# Point mutations in a minibinder against a DUF433 domain-containing protein

Target, a DUF433 domain-containing protein: MFDKKCIVMQELLKRIVIDPEVMAGKPVIRGTRITVDLVLELLAAGMSPEEISQDYRISIEDIRAVLLYAARGSHLDFPGLRSSGRSF

Starting minibinder, 94 residues: SAIRRRYGNPRFVTFMTEVLMDIFNKGGRNNPHFVAEITDIVVGLYDFVEDPKVRADPNLKRAMLRLGRKLLALAQSERDKRMLRRLIREVKAQ

Backbone model:
């Protein structure tokens, strides 16, 4: 199961957690209530990763994890376009 | 929709592409399955971005060409090679 070449993606994606008791099961940055969707909307609105990191007290690596999480759903499986396993 | 609005910002799409490049550089360029997974992600990302103004952004074009060319050099399946050649051709044409 563990492919050494996939470890980089797996380690980064560990920063995104889904817990039914946190934000109604929405994907959040581990240890926070900051959702993946919030970070994506802030980036799309023009905030830089540095500004988001400072304002929300999250790391650049957390934001990279959000972007990877979204990108894995985007090639034809992006959230809202078709159902996919979000078991990161 | 909110999803479509996100992809109307070329900086957003460029950030996503740069993260894919970083992961590719760290993750093992010698694994064909990893190359194939990143190929599917980047091609799907570009296809989802339909806005010509976004596709014409110089930073996005540069990021997409860099990643697309690296992936093409390592791709092993004809399917992935065709997808990457098409991606590169379309990005260059913007």
């Amino acid at each position: 199961m563990f492919d050494k070449k996939c470890i980089v993606m797996q380690e980064l994606l560990k920063r995104i957690v889904i817990d039914p008791e946190v934000m109604a099961g929405k994907p959040v940055i581990r240890g926070t209530r900051i959702t993946v969707d919030l970070v994506l909307e802030l980036l799309a609105a023009g905030m830089s990763p540095e500004e988001i990191s400072q304002d929300y007290r999250i790391s650049i690596e957390d934001i990279r994890a959000v972007l990877l999480y979204a990108a894995r759903g985007s090639h034809l499986d992006f959230p809202g376009l078709r159902s996919s396993g979000r078991s990161f | 929709s909110a999803i479509r609005r996100r992809y109307g910002n070329p900086r957003f799409v460029t950030f996503m592409t740069e993260v894919l490049m970083d992961i590719f550089n760290k993750g093992g360029r010698n694994n064909p399955h990893f190359v194939a997974e990143i190929t599917d992600i980047v091609v799907g990302l570009y296809d989802f971005v339909e806005d010509p103004k976004v596709r014409a952004d110089p930073n996005l074009k540069r990021a997409m060409l860099r990643l697309g060319r690296k992936l093409l050099a390592l791709a092993q399946s004809e399917r992935d090679k065709r997808m990457l050649r098409r991606l590169i051709r379309e990005v260059k044409a913007q």

The site was largely helical. It combined nonpolar target residues, including Val8, Met9, Leu43, Ala44 and Leu67, with charged ones such as Asp37 and Arg64, and a loop around Cys6. All structures and outcomes were predicted computationally, and none was verified by experiment. Each trial was compared with its parent, the best design up to that point.

## G27E

Binder Gly27, in helix 2, had no assignable contacts because the starting design could not be placed reliably on the target. Glutamate raised predicted affinity and was carried forward. It rested against target Val8, and may have both supplied a contact and steadied the helix.

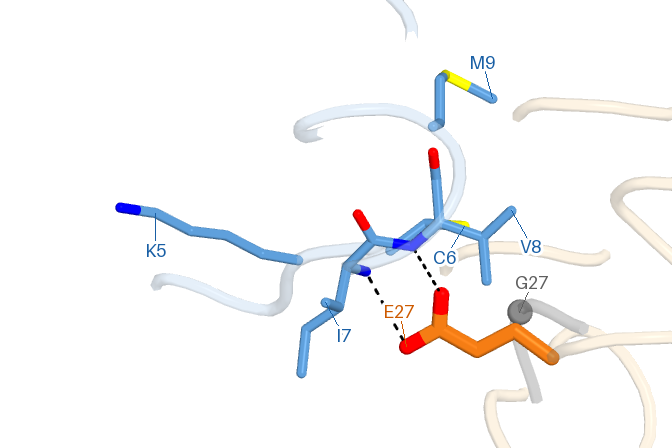
G27E near target Cys6, Ile7 and Val8, with the old side chain gray, the new one orange and target residues blue. Each close-up shows one of several predicted models, with close polar atoms joined by dashes; some don't hold up in repeat predictions, and the text doesn't count them.

## F34A

Binder Phe34, in helix 3, lay against target Met9. Predicted affinity was higher with alanine, which was retained. Ala34 met target Cys6, while binder Ile23 reached target Met9, binder Met16 reached target Leu67, and binder Tyr7 hydrogen-bonded to the target Ala70 backbone. Binder Arg6 left target Ala44. Removing the ring probably let the helices settle more closely.

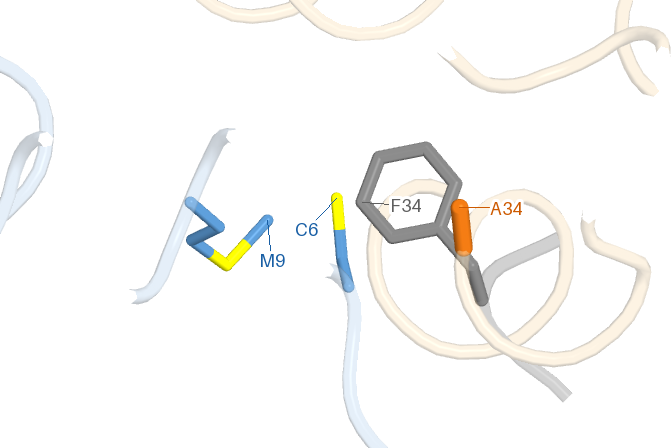
F34A beside target Cys6 and Met9.

## V43H

Binder Val43, in helix 3, had no persistent target contact. Histidine left predicted affinity about the same, and the parent was kept. It too stayed off the target, although binder Phe12 gained contact with target Leu67 and binder Tyr7 lost its hydrogen bond.

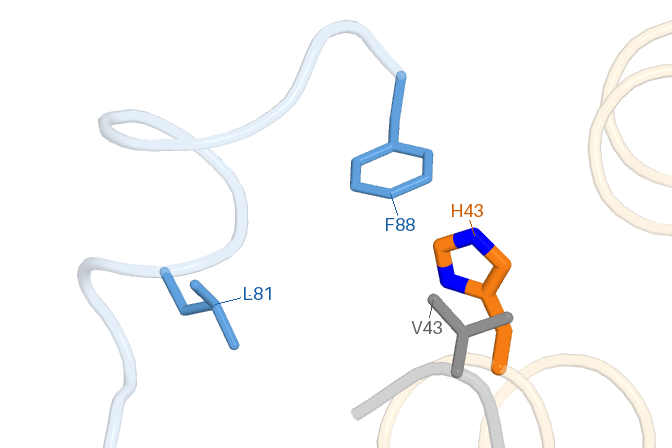
V43H with target Leu81 and Phe88.

## V19E

Binder Val19, in helix 2, sat against target Arg64 and Leu67. With glutamate, predicted affinity was far lower, and the mutation was dropped. Glu19 kept both neighbors and formed a salt bridge with Arg64, but binder Met16 lost target Leu67. Burying a carboxylate beside leucine likely cost more than the ion pair returned.

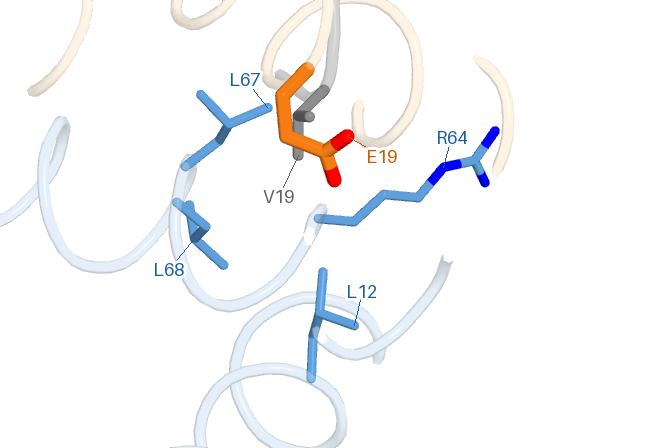
V19E among target Leu12, Arg64, Leu67 and Leu68.

## L45P

Binder Leu45, in helix 3, only grazed target Ser74. Proline made little difference to predicted affinity and was not adopted. It had no lasting target contact; binder Phe12 gained target Leu67, and binder Tyr7 lost its hydrogen bond. Proline usually disrupts helices, and the contacts did not explain its tolerance.

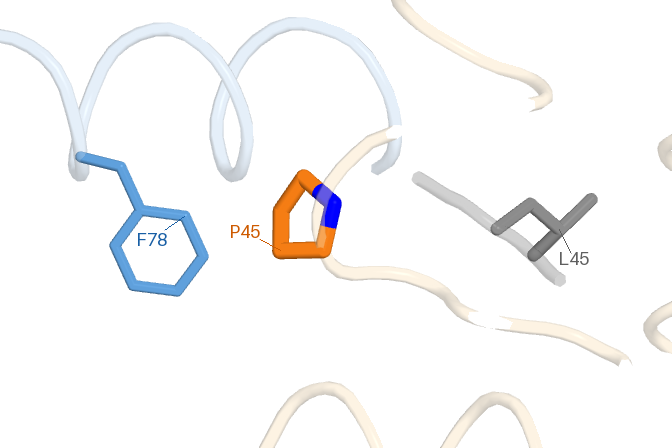
L45P near target Phe78, with the old binder superimposed on the new pose.

## H33E

Binder His33, in helix 3, contacted target Lys4. Predicted affinity was similar with glutamate, so the parent stood. Glu33 brushed target Lys5, and binder Tyr7 lost its hydrogen bond. The nearby lysines yielded no salt bridge, perhaps because they remained solvated.

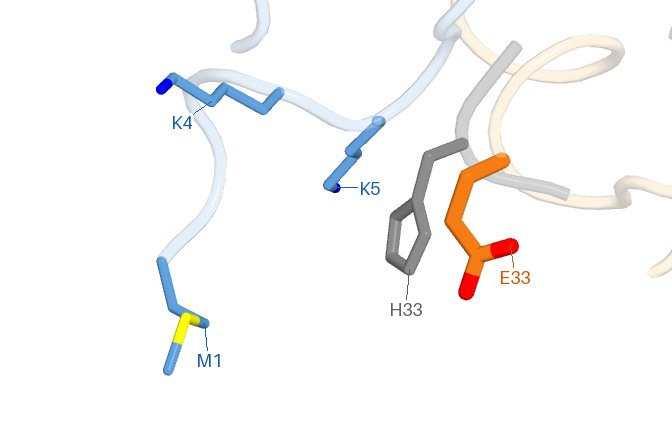
H33E near target Lys4 and Lys5.

## F12W

Binder Phe12, in helix 2, touched target Leu40 and Leu43. Tryptophan gave comparable predicted affinity and was set aside. It contacted target Leu40 and Ala44, while binder Arg6 gained target Glu41 and binder Tyr7 lost target Ser74. The larger ring seemed merely to trade contacts.

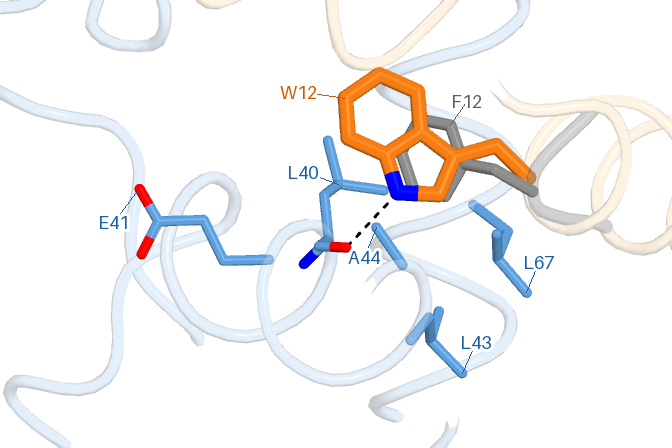
F12W with target Leu40, Leu43 and Ala44.

## R79E

Binder Arg79, in helix 6, did not consistently engage the target. Reversing its charge left predicted affinity essentially unchanged, and the parent remained. Glutamate found no partner either, consistent with a position outside the interface.

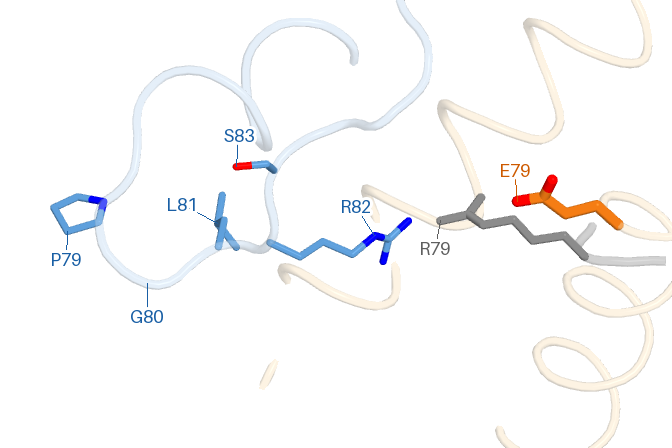
R79E with target Leu81, Arg82 and Ser83.

## L20S

Binder Leu20, in helix 2, made marginal contact with target Leu68. Serine lowered predicted affinity and was discarded. It had no stable target contact, and binder His33 lost target Lys4. Leucine may have supported the binder's own packing in a way that a small polar residue could not.

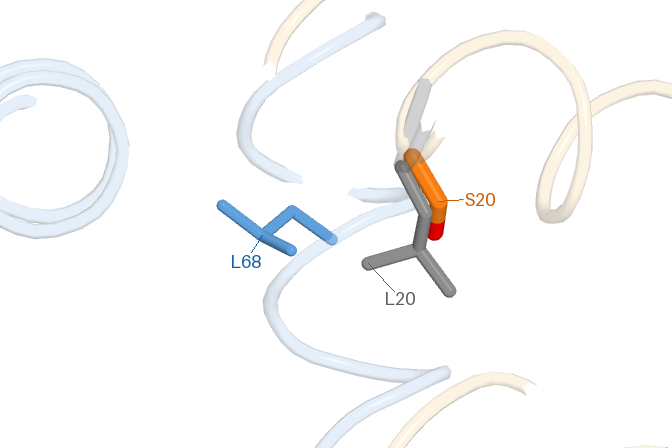
L20S near target Leu68.

## F15M

Binder Phe15, in helix 2, nestled among target Leu43, Pro49 and Leu67. The methionine variant had higher predicted affinity and became the parent. Met15 kept the same partners, and binder Arg6 gained target Glu41. A flexible chain may have fitted this nonpolar patch better than a rigid ring.

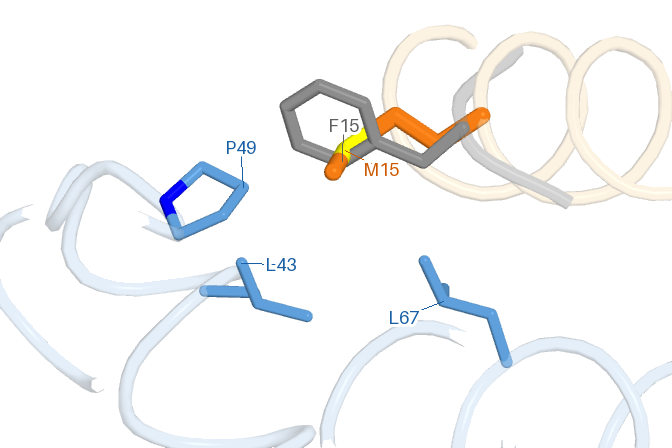
F15M among target Leu43, Pro49 and Leu67.

## I41T

Binder Ile41, in helix 3, contacted target Met9, Ala71 and Arg72. Predicted affinity hardly moved with threonine, which was not kept. Thr41 lost Met9, and binder Arg6 lost its packing and salt bridge with target Glu41. A new contact between binder Glu37 and target Cys6 may have partly compensated.

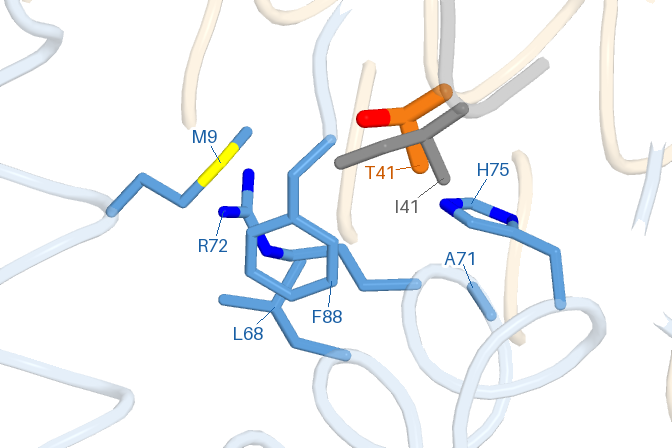
I41T with target Met9, Ala71 and Arg72.

## F12I

In the current parent, binder Phe12 touched target Leu40, Leu43 and Ala44. Isoleucine gave higher predicted affinity and was carried forward. It retained Leu43 and Ala44, while binder Arg11 reached target Gly46. A compact aliphatic side chain possibly seated helix 2 better than either aromatic residue.

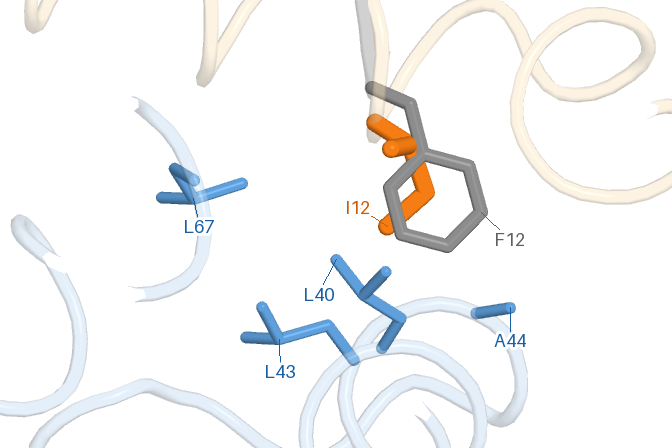
F12I beside target Leu40, Leu43 and Ala44.

## E37Q

Binder Glu37, in helix 3, leaned on target Met9. Glutamine produced no clear change in predicted affinity, leaving the parent in place. It hydrogen-bonded to the target Cys6 backbone instead, apparently an even exchange.

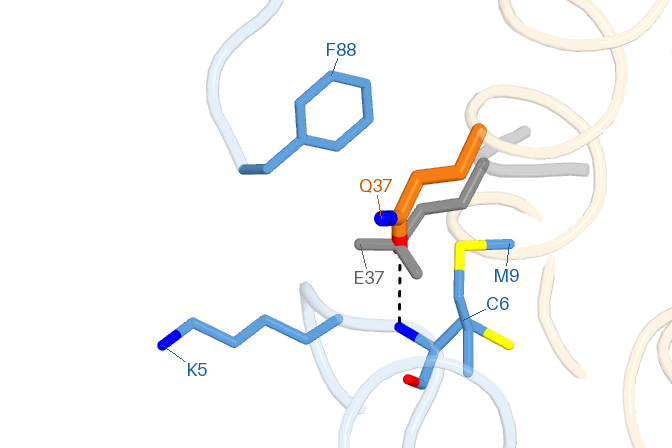
E37Q near target Cys6 and Met9.

## N9D

Binder Asn9, in a loop, lightly touched target Ala44. Predicted affinity stayed level with aspartate, which was not adopted. The light contact persisted. Binder Arg11 gained a hydrogen bond to the Ala44 backbone but lost target Gly46 and Met47, and binder Met15 lost target Pro49. These shifts may have roughly balanced.

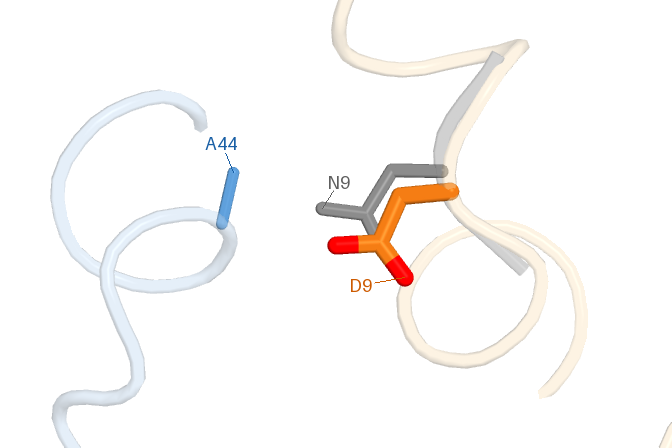
N9D beside target Ala44.

## Y7L

Binder Tyr7, in helix 1, hydrogen-bonded to the target Ala70 backbone and lay against target Ser74. Leucine roughly matched the parent in predicted affinity and was not retained. It only skimmed Ser74, suggesting that the tyrosine's hydrogen bond contributed little.

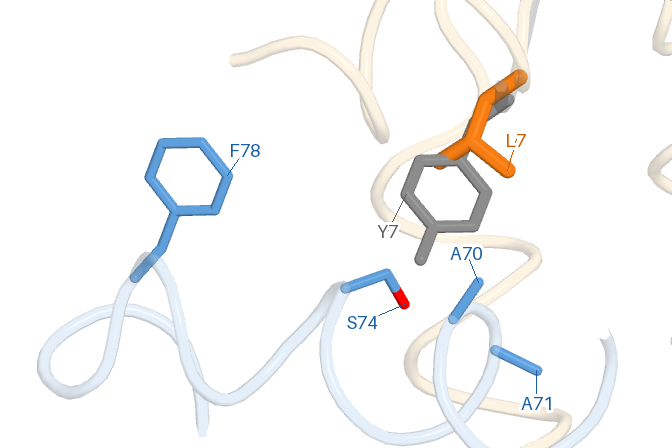
Y7L with target Ala70 and Ser74.

## N31G

Binder Asn31, in a loop, hydrogen-bonded to the target Lys5 backbone. With glycine, predicted affinity was much the same, and the parent was kept. The contact disappeared; such a bond may offer little advantage over bonding to water.

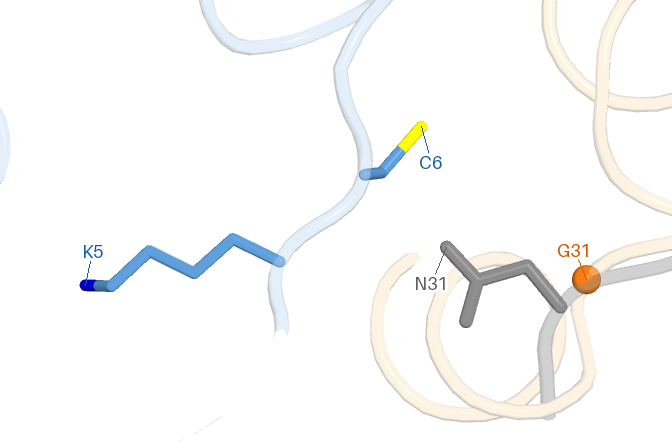
N31G near target Lys5 and Cys6.

## D80Y

Binder Asp80, in helix 6, lacked a regular target partner. Tyrosine had no appreciable effect on predicted affinity and was set aside. Even this larger residue made no sustained contact, probably because the position lay beyond the interface.

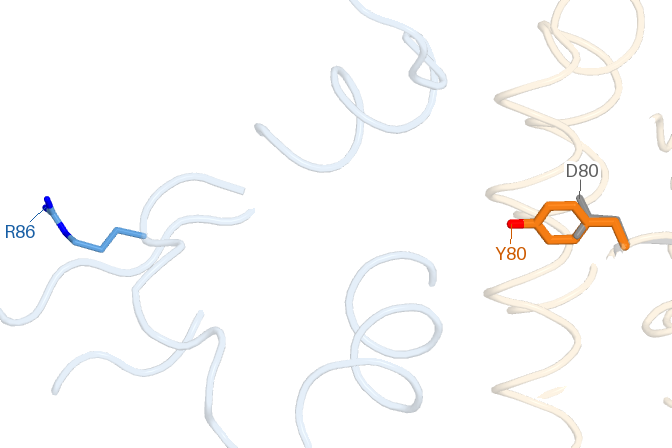
D80Y with target Arg86.

## A36D

Binder Ala36, in helix 3, stood clear of the target. Predicted affinity was about equal with aspartate, so the parent remained. Asp36 also made no contact, and its charge presumably faced solvent.

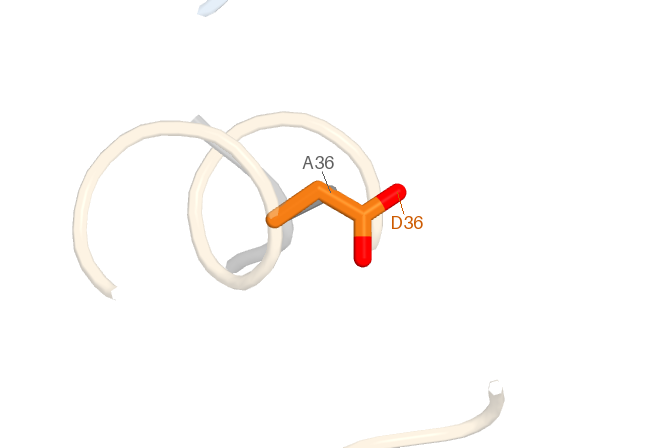
A36D, with no target residue close enough to be drawn.

## G27E/F34A/F15M/F12I and what the target favors

The best design combined these four mutations and had far higher predicted affinity than the start, with a confidently modelled interface.

Final sequence: SAIRRRYGNPRIVTMMTEVLMDIFNKEGRNNPHAVAEITDIVVGLYDFVEDPKVRADPNLKRAMLRLGRKLLALAQSERDKRMLRRLIREVKAQ

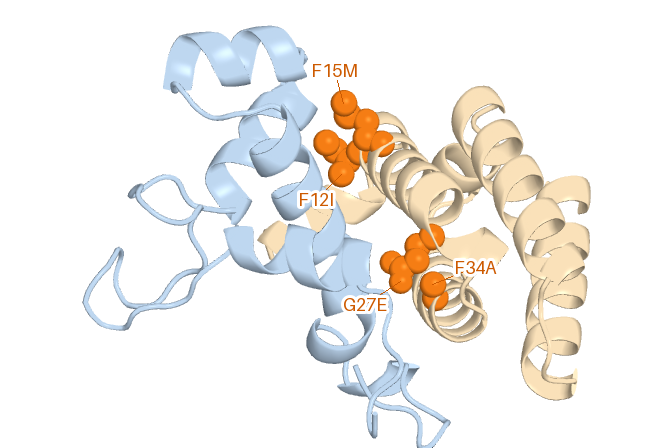
The final complex, with the target pale blue, the binder pale orange and the G27E/F34A/F15M/F12I side chains as orange spheres.

The predictions favored an aliphatic face on binder helix 2. Compact Ile12 and flexible Met15 covered the patch around target Leu43, binder Met16 and Val19 met target Leu67, and binder Ile23 reached target Val8, Met9 and Leu68. They also favored a small residue at binder position 34 and glutamate at 27, which in the final model hydrogen-bonded to the backbone of target Ile7 and Val8. Salt bridges from binder Arg6 and Asp22 to target Asp37 and Arg64, respectively, and bonds from binder Arg11 to the target backbone flanked this face, though those residues were never mutated.

The predictions argued against a negative charge at binder position 19, even with a salt bridge available, and against serine at 20, glycine at 27 and aromatic bulk at 12, 15 or 34. Changes to peripheral polar contacts or to helix 6 offered no predicted gain.